# Editing a nanobody against an NleG family effector

The target is an NleG family type III secretion effector from Escherichia coli: RSTSKTPSYTKSVSWQHHPQSQESIQDKISQCKFPVSSGNFQCPPESIQCPITLERPEEGVFVKNSDSSAVCTLFDVDALSRVVNDGSVHPLTRAPITPSMIVKPEECKYDPARGSFIIKDS

The starting binder is a nanobody (VHH): EVQLVESGGGLVQPGGSLRLSCAASGFTLSDYMNSWVRQAPGKGLEWIGRIFFDGSKLYNPSLKSLVTISRDNSKNTLYLQMNSLRAEDTATYYCATYGIDDDDERLEYWGQGTTVTVSS

In silico complex, binder last:
Amino acid sequence: RSTSKTPSYTKSVSWQHHPQSQESIQDKISQCKFPVSSGNFQCPPESIQCPITLERPEEGVFVKNSDSSAVCTLFDVDALSRVVNDGSVHPLTRAPITPSMIVKPEECKYDPARGSFIIKDS
Amino acid sequence: EVQLVESGGGLVQPGGSLRLSCAASGFTLSDYMNSWVRQAPGKGLEWIGRIFFDGSKLYNPSLKSLVTISRDNSKNTLYLQMNSLRAEDTATYYCATYGIDDDDERLEYWGQGTTVTVSS
Repeated sequence: RSTSKTPSYTKSVSWQHHPQSQESIQDKISQCKFPVSSGNFQCPPESIQCPITLERPEEGVFVKNSDSSAVCTLFDVDALSRVVNDGSVHPLTRAPITPSMIVKPEECKYDPARGSFIIKDS
Repeated sequence: EVQLVESGGGLVQPGGSLRLSCAASGFTLSDYMNSWVRQAPGKGLEWIGRIFFDGSKLYNPSLKSLVTISRDNSKNTLYLQMNSLRAEDTATYYCATYGIDDDDERLEYWGQGTTVTVSS
């Protein structure tokens, strides 16, 4: 019978076609990005260079090395966004990038013993 | 033993083209992020571009129209094609390879470099 479910909307719509994980990752990058300056952290200058660009980012974002890792890498936002758009693997570890791996700067601190940024203890 | 060896540098006229090679041994290039980086005389390191595990690429925006990176996995070799060369492209060109291991330790391999001189 004629239970025609006409969606009332024409197909003009606006199918919101989002790649599922990449858009969540891009949202987290936007939420967690921050202006990087030489005074943000007590660390050597080379520790605030993006490993993709080899430069200190103007806007940076911390990404955990994997979902289970407490160690973070600072990336330039534009460079990371392009990597995420082309694929969803961490450039240095090959771990899949998930939204929970993208963290705010206040969640991180520099660990001089390891020579890297880590997630603060809770 | 891990080794990266660049070749193909030399003297080239302005406007010319040059293809650099980086042969890897002792490890598989496609297991890592690979990079071309250059250092002009008296200047710091400047990244040229990266090629990632899956073959996707990211270029320094200031160089994007001038360079092409490729990797031939059957030869375990990374390439840099450079076009429309100018005097300011005179530099030592290095290939480098980066990763982070399961202990969160950074791995970083560099070649010794090949020198490109662009002279009018």

Residues are numbered sequentially along each chain, without an antibody numbering scheme. The site on the target consists mostly of loops, including Pro51 to Leu54, Val89 to Arg94, and a patch formed by Asn65, Ser69 and Val71. A target helix adds Ala79, Arg82 and Val83. The nanobody meets this surface with its three binding loops (CDR1, CDR2 and CDR3) and part of its framework.

All structures and binding changes here are computed predictions, not laboratory measurements.

## CDR2 and the loops on either side

Q: The first candidate has threonine in place of Ser56, a CDR2 residue that grazes the target's Asp86. Is predicted binding better, worse or tied?

A: Better. Thr56 rests against target Val83, while the binder's Phe52 gains contact with target Ile52 and its Leu58 with target Val83. Threonine keeps the hydroxyl and adds a methyl group, which probably extends this hydrophobic cluster. The candidate becomes the running best.

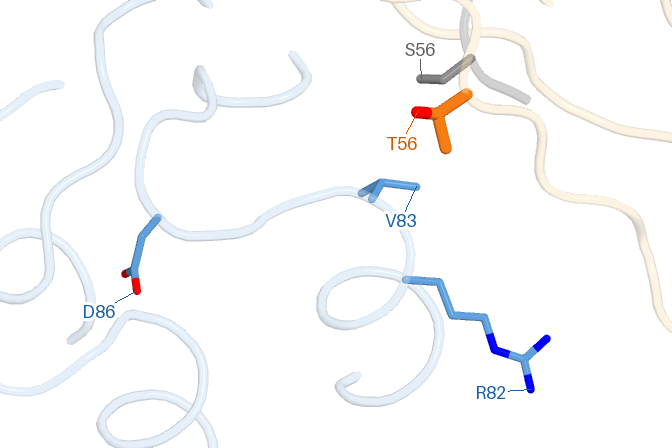
Threonine (orange) in place of Ser56 (gray), with target Arg82, Val83 and Asp86 in blue. Each close-up shows one of several predicted models, with close polar atoms joined by dashes; the text counts only contacts that most of the models share.

Q: Binder Thr56 lies against target Val83, while Ile100 in CDR3 contacts target Asn65, Leu92 and Thr93 and shares a backbone hydrogen bond with that leucine. How do valine in place of Thr56 and threonine in place of Ile100 rate?

A: Harmful, by prediction, so neither is kept. Val56 now meets target Asp86. Thr100 keeps the backbone bond but leaves target Asn65, and the binder's Phe52 loses target Ile52. A nonpolar group beside a carboxylate and a polar one against a leucine may both be poor matches, though their effects cannot be separated.

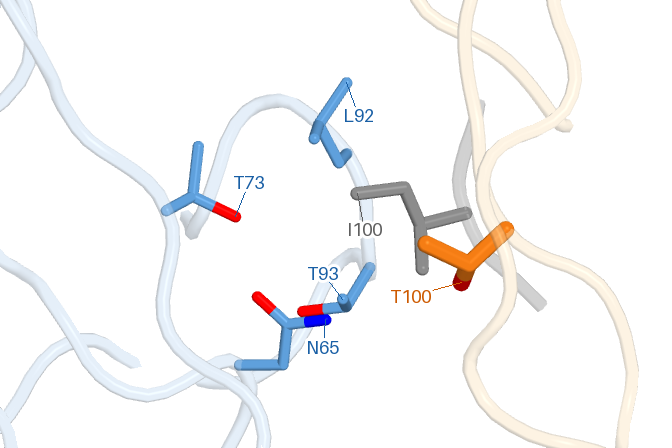
Threonine in place of Ile100, with target Asn65, Thr73, Leu92 and Thr93.

Q: Binder Phe52 nestles among target Ile52, Val83 and Pro91, whereas Arg106 in CDR3 has no consistent partner. What do lysine in place of Phe52 and asparagine in place of Arg106 do to predicted binding strength?

A: It falls sharply, and the pair is dropped. No reliable binding geometry emerges, so new contacts cannot be read. Putting a charge into a hydrophobic patch is the likeliest cause, although the edit at 106 may contribute.

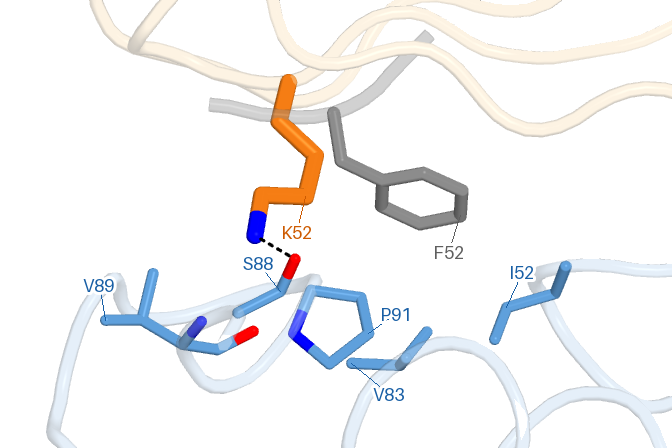
Lysine in place of Phe52, with target residues including Ile52, Val83 and Pro91.

Q: Next come tyrosine in place of Phe52, in that same patch, and arginine in place of Tyr98, a CDR3 residue that brushes target Leu92. Do they disrupt the modelled association?

A: Yes, severely, and the running best stands. Again the binder cannot be placed with confidence. The patch may have no room for a hydroxyl, or arginine's charge may sit badly near the target leucine.

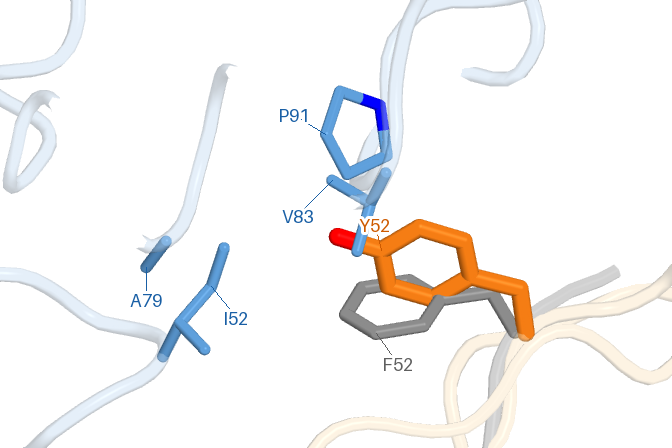
Tyrosine in place of Phe52, laid onto the earlier design's pose, with target Ile52, Ala79, Val83 and Pro91.

Q: Arg50 in CDR2 hydrogen-bonds to the backbone of target Pro51 and Ile52 and leans on the latter. With tyrosine in place of Arg50, is the prediction better, worse or tied?

A: Worse, so the edit is discarded. Tyr50 makes the same kinds of contact, but its neighbours suffer: binder Trp47 loses a hydrogen bond to the backbone of target Thr53, and binder Phe52 and Phe53 lose target Ile52 and Leu92, respectively. The rigid ring probably crowds the surrounding side chains.

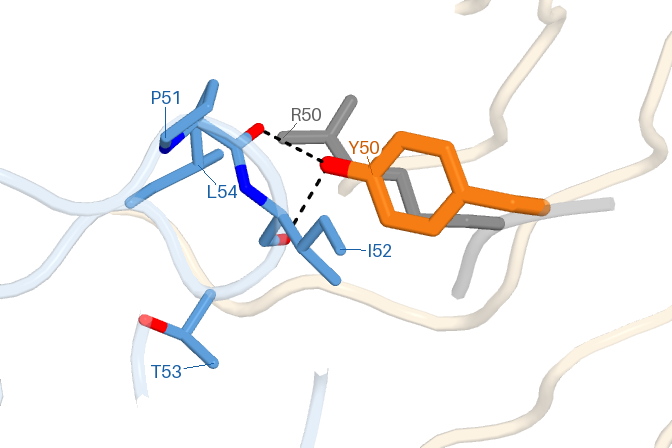
Tyrosine in place of Arg50, with target Pro51, Ile52, Thr53 and Leu54.

Q: Met33 in CDR1 touches target Leu92, and Phe53 in CDR2 covers target Pro91, Leu92 and Arg94. How do isoleucine in place of Met33 and methionine in place of Phe53 rate?

A: Very harmful in the prediction, and the pair is set aside. Ile33 reaches target Pro91 and Leu92, Met53 retains only target Arg94, and the binder's Asp31 loses its salt bridge to that arginine. The new shapes may shift how the binder sits on this target loop, but neither edit can be blamed alone.

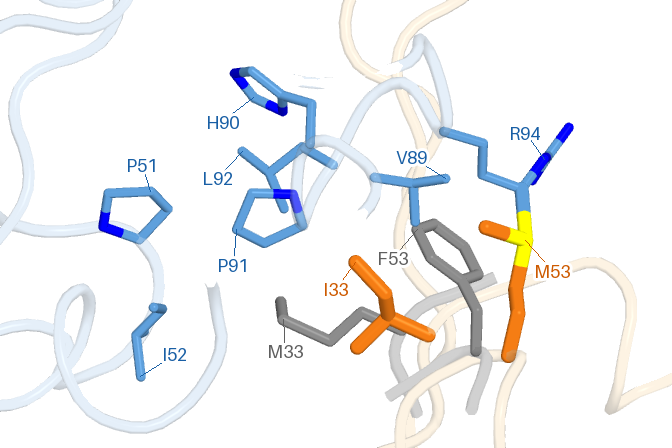
Methionine in place of Phe53 and isoleucine in place of Met33, with target residues including Pro91, Leu92 and Arg94.

## The base of CDR3

Q: Binder Tyr98 and Gly99 both make only glancing contact with target Leu92. With isoleucine in place of Tyr98 and tyrosine in place of Gly99, is predicted binding better, worse or tied?

A: Better, and both edits join the running best. Ile98 skims target Pro51 and Leu92, Tyr99 skims the same leucine, and binder Phe53 loses its contact there. These contacts do not explain the gain. One possibility is that replacing a flexible glycine steadies CDR3.

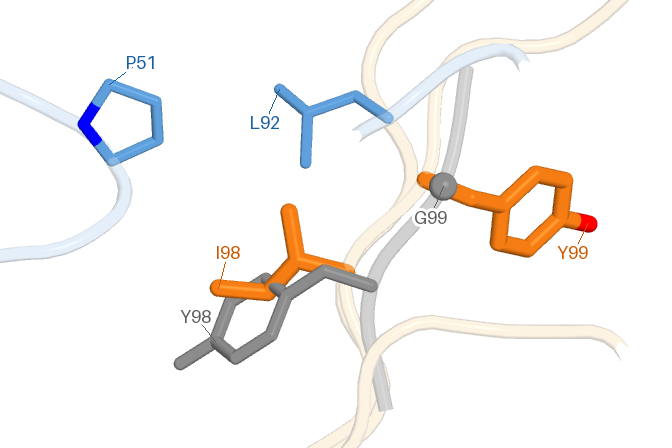
Isoleucine in place of Tyr98 and tyrosine in place of Gly99, with target Pro51 and Leu92.

## CDR1 and CDR2, from the target helix to its loops

Q: Binder Asp31 holds target Arg94 through a salt bridge and a backbone hydrogen bond, and binder Leu58 lies along target Ala79, Arg82 and Val83. Do glutamate in place of Asp31 and glutamine in place of Leu58 disrupt the predicted association?

A: Yes, heavily, so neither is carried forward. Glu31 keeps only the backbone bond, and Gln58 trades the packing along the helix for a hydrogen bond to the backbone of target Ala79. The binder's Val37 and Trp47 also lose target Leu54. Lost nonpolar contact plausibly outweighs the new bond, though the longer acid may play a part.

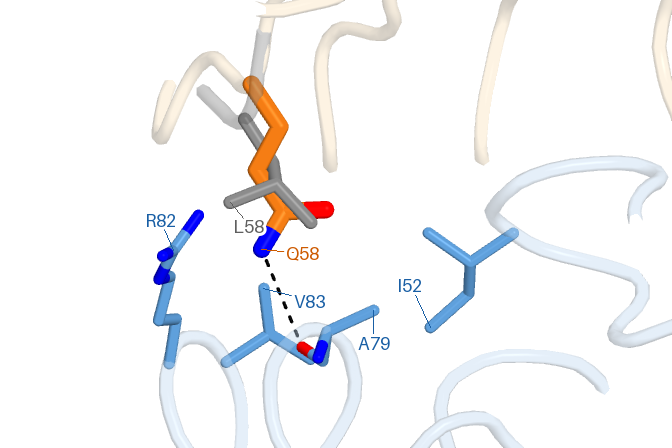
Glutamine in place of Leu58, with target Ile52, Ala79, Arg82 and Val83.

Q: Binder Arg50 still bonds to the backbone of target Pro51 and Ile52, and binder Phe53 now rests on target Val89 and Arg94. How do serine in place of Arg50 and methionine in place of Phe53 affect computed binding strength?

A: It increases, making this the running best. Ser50 hardly reaches target Ile52, but binder Met33 now presses against that residue and binder Trp47 hydrogen-bonds to its backbone. Met53 settles on target Pro91, and binder Tyr32 meets target Arg94 as the salt bridge from binder Asp31 disappears. A small residue at 50 may let its neighbours close in. Met53 has now appeared in both a losing and a winning pair, so its own effect is unclear.

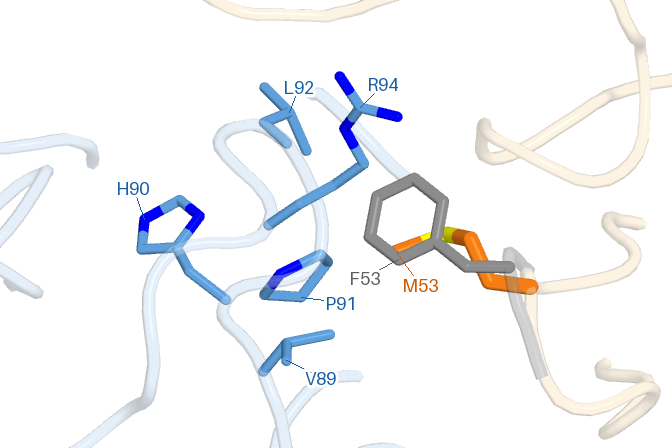
Methionine in place of Phe53, with target Val89, His90, Pro91, Leu92 and Arg94.

## CDR3 and the hydrophobic centre

Q: Binder Ile100 contacts target Asn65, Leu92 and Thr93, with its backbone bonded to that of the leucine. How does methionine in place of Ile100 rate?

A: Neutral, according to the prediction, and isoleucine stays. Met100 preserves the backbone bond and the contacts with target Leu92 and Thr93. It gives up target Asn65, against which binder Asp104 now packs. A flexible nonpolar chain seems able to do much the same job.

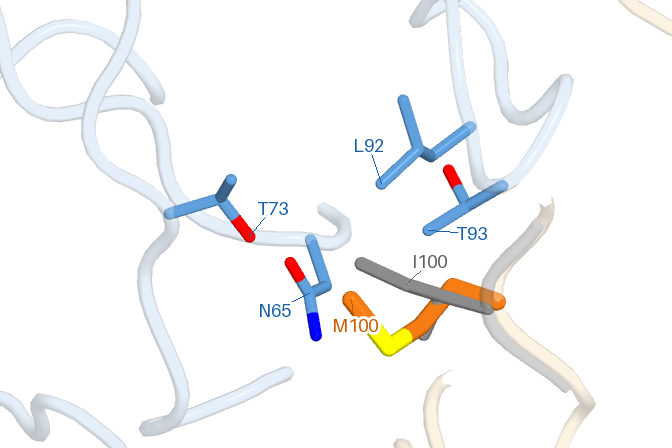
Methionine in place of Ile100, with target Asn65, Thr73, Leu92 and Thr93.

Q: Binder Ile100 has those same partners, and binder Phe52 spans target Ile52, Val83 and Pro91. What happens to predicted binding strength with leucine in place of Phe52 and leucine in place of Ile100?

A: It decreases, and both edits are dropped. Leu52 reaches only target Val83. Leu100 touches only target Leu92 and lacks the backbone bond. Both positions remain hydrophobic, which suggests that size and shape matter at one or both.

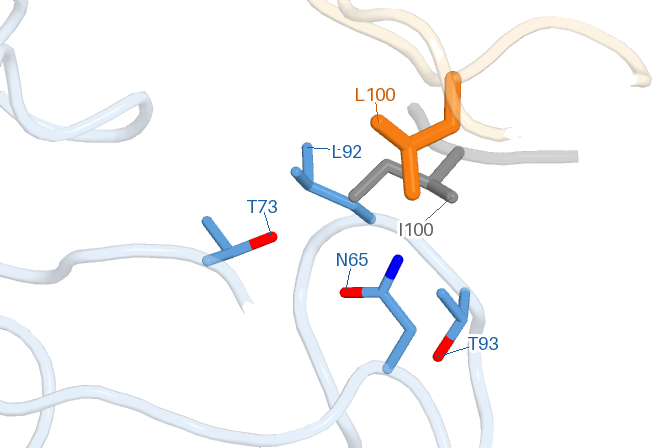
Leucine in place of Ile100, with target Asn65, Thr73, Leu92 and Thr93.

Q: Asp103 in CDR3 has only marginal contact with target Arg114. Does lysine in place of Asp103 disrupt the modelled association?

A: No, it is essentially unaffected, and the running best is retained. Lys103 stays on the fringe of target Arg114, while binder Met33 regains target Leu92. Tolerance of a charge reversal suggests a side chain that mostly faces solvent.

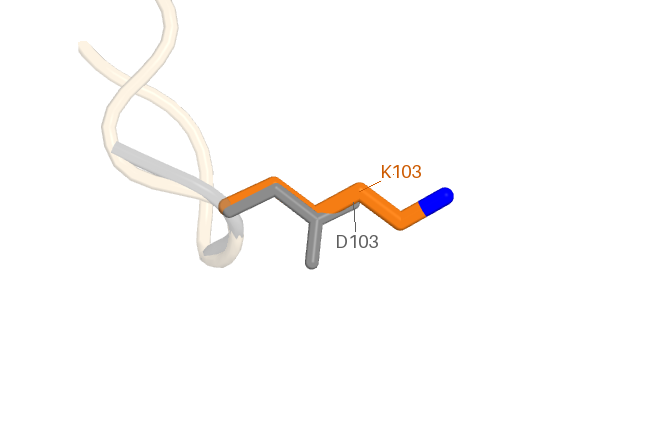
Lysine in place of Asp103, with no target residue close enough to be drawn.

Q: Binder Ser50 grazes target Ile52, while binder Asp104 hydrogen-bonds to target Asn65 and Ser69 and sits against target Val71. With methionine in place of Ser50 and histidine in place of Asp104, is the prediction better, worse or tied?

A: Much worse, so neither is kept. Met50 contacts target Ile52 and Val83, and binder Phe52 loses that isoleucine. His104 keeps target Asn65 and Val71 but not the bond to Ser69. Crowding at 50, the loss of a carboxylate able to accept several hydrogen bonds, or both could be responsible.

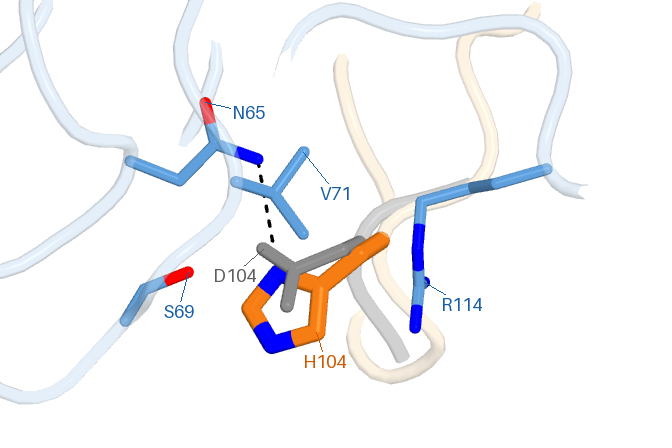
Histidine in place of Asp104, with target Asn65, Ser69, Val71 and Arg114.

## Around target Leu92, Arg94 and Arg114

Q: Tyr32 in CDR1 lies against target Arg94, and binder Tyr99 brushes target Leu92. How do glutamine in place of Tyr32 and phenylalanine in place of Tyr99 rate?

A: Neutral, as computed, and they are not adopted. Gln32 only skims target Leu92 and Arg94, and Phe99 remains as peripheral as the tyrosine. Neither the ring at 32 nor the hydroxyl at 99 appears essential.

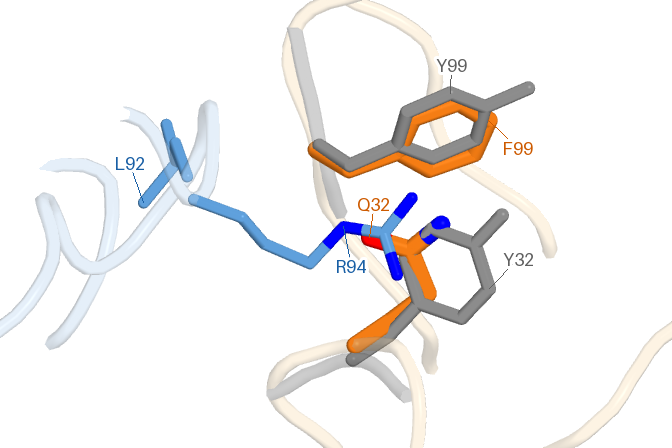
Glutamine in place of Tyr32 and phenylalanine in place of Tyr99, with target Leu92 and Arg94.

Q: Taken alone, what does glutamine in place of Tyr32, the ring against target Arg94, do to predicted binding strength?

A: It stays about level, and tyrosine remains. Gln32 has little contact with the arginine, but binder Asp31 recovers its salt bridge to it, which may offset the lost packing. Read with the previous candidate, this suggests that phenylalanine at 99 also changes little.

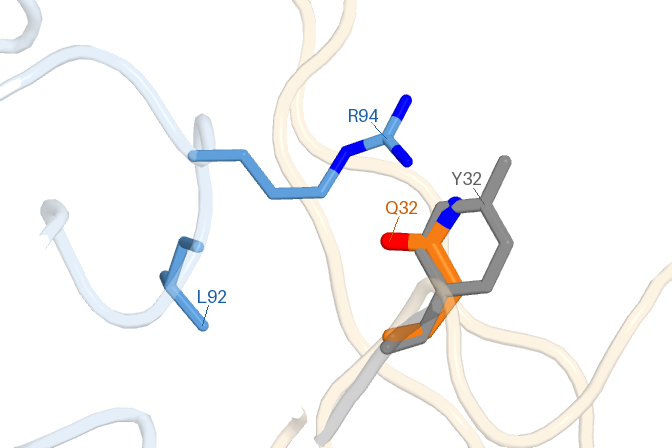
Glutamine in place of Tyr32, with target Leu92 and Arg94.

Q: Binder Asp103 is just within reach of target Arg114. Does glutamine in place of Asp103 disrupt the computed association?

A: No, it is much the same, and the running best stands. Gln103 gains a backbone hydrogen bond with that arginine, while the binder's framework Trp110 loses target Leu54. With acidic, basic and neutral residues faring alike, this side chain probably contributes little.

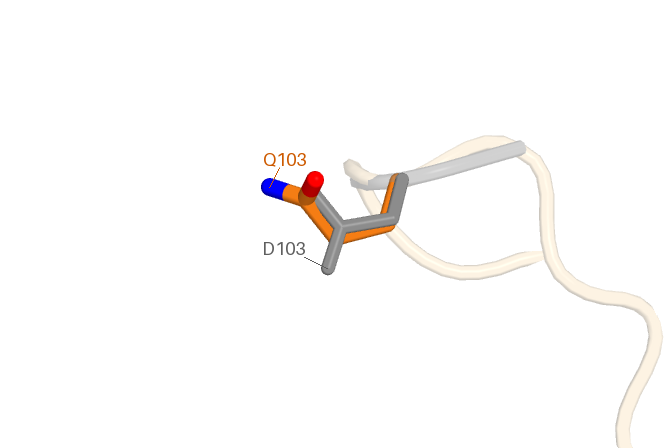
Glutamine in place of Asp103, with no target residue near enough to show.

Q: Binder Tyr32 rests on target Arg94, and binder Ile100 on target Asn65, Leu92 and Thr93. With glycine in place of Tyr32 and proline in place of Ile100, is predicted binding better, worse or tied?

A: Far worse, and the pair is discarded. Gly32 has no lasting contact, and Pro100 touches only target Leu92, without the backbone bond. Binder Asp31 and Met53 also lose their holds on target Arg94 and Pro91, respectively. Proline has no amide hydrogen to donate, which may explain its missing bond, and glycine could also loosen CDR1.

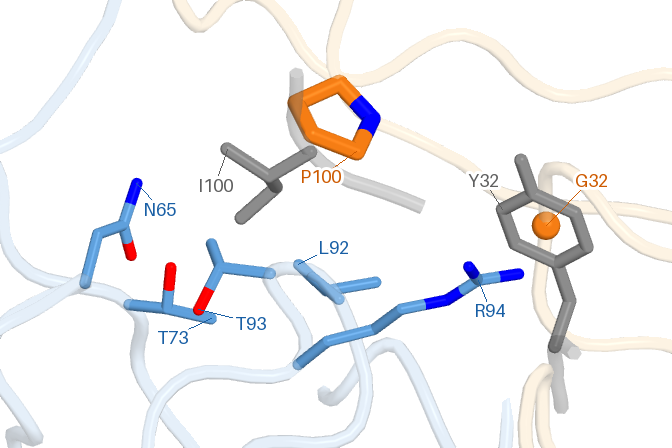
Proline in place of Ile100 and glycine in place of Tyr32, with target residues including Asn65, Leu92, Thr93 and Arg94.

Q: Binder Met53 sits on target Pro91, and binder Ile98 lightly touches target Pro51, Leu54 and Leu92. How do alanine in place of Met53 and valine in place of Ile98 rate?

A: Harmful, by prediction, so neither is kept. Ala53 leaves target Pro91 and merely grazes target Arg94, from which binder Tyr32 also withdraws. Val98 keeps the same faint contacts. The shortening at 53 therefore looks the likelier cause, though it is not tested alone.

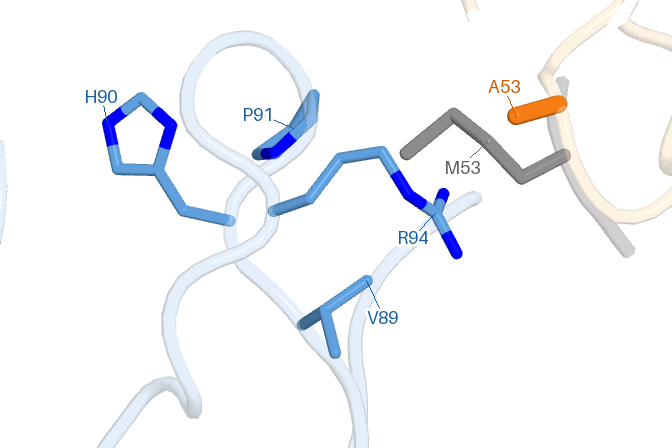
Alanine in place of Met53, with target Val89, His90, Pro91 and Arg94.

## The whole interface

The overall best is the ninth candidate, with serine in place of Arg50, methionine in place of Phe53, threonine in place of Ser56, isoleucine in place of Tyr98 and tyrosine in place of Gly99. Its predicted binding is far better than the starting design's, and its interface is modelled with confidence.

Its sequence is: EVQLVESGGGLVQPGGSLRLSCAASGFTLSDYMNSWVRQAPGKGLEWIGSIFMDGTKLYNPSLKSLVTISRDNSKNTLYLQMNSLRAEDTATYYCATIYIDDDDERLEYWGQGTTVTVSS

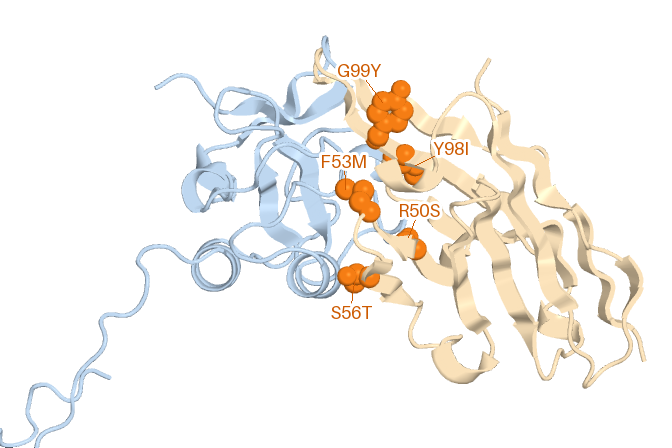
The final complex, with the target pale blue, the binder pale orange and the side chains that differ from the start as orange spheres.

The predictions favor a closely fitted nonpolar centre. On the binder, that means phenylalanine at 52 against target Ile52, Val83 and Pro91, leucine at 58 along the helix, and threonine at 56, the only improvement isolated as a single edit. They also favor small serine at 50 paired with methionine at 53, and isoleucine at 98 paired with an aromatic residue at 99. The binder's Met33, Val37, Trp47 and Trp110 cover the target loop from Ile52 to Leu54.

In CDR3, the predictions favor isoleucine or methionine at 100, both of which keep the backbone bond to target Leu92, and aspartate at 104 to bond with target Asn65 and Ser69. Binder position 103 accepts either charge, and 32 accepts glutamine.

The clearest thing to avoid in the binder is tyrosine at 50. On evidence from paired edits only, the predictions also disfavor methionine at 50, a charged, hydroxyl-bearing or smaller side chain at 52, alanine at 53, glutamine at 58, histidine at 104, and threonine, leucine or proline at 100.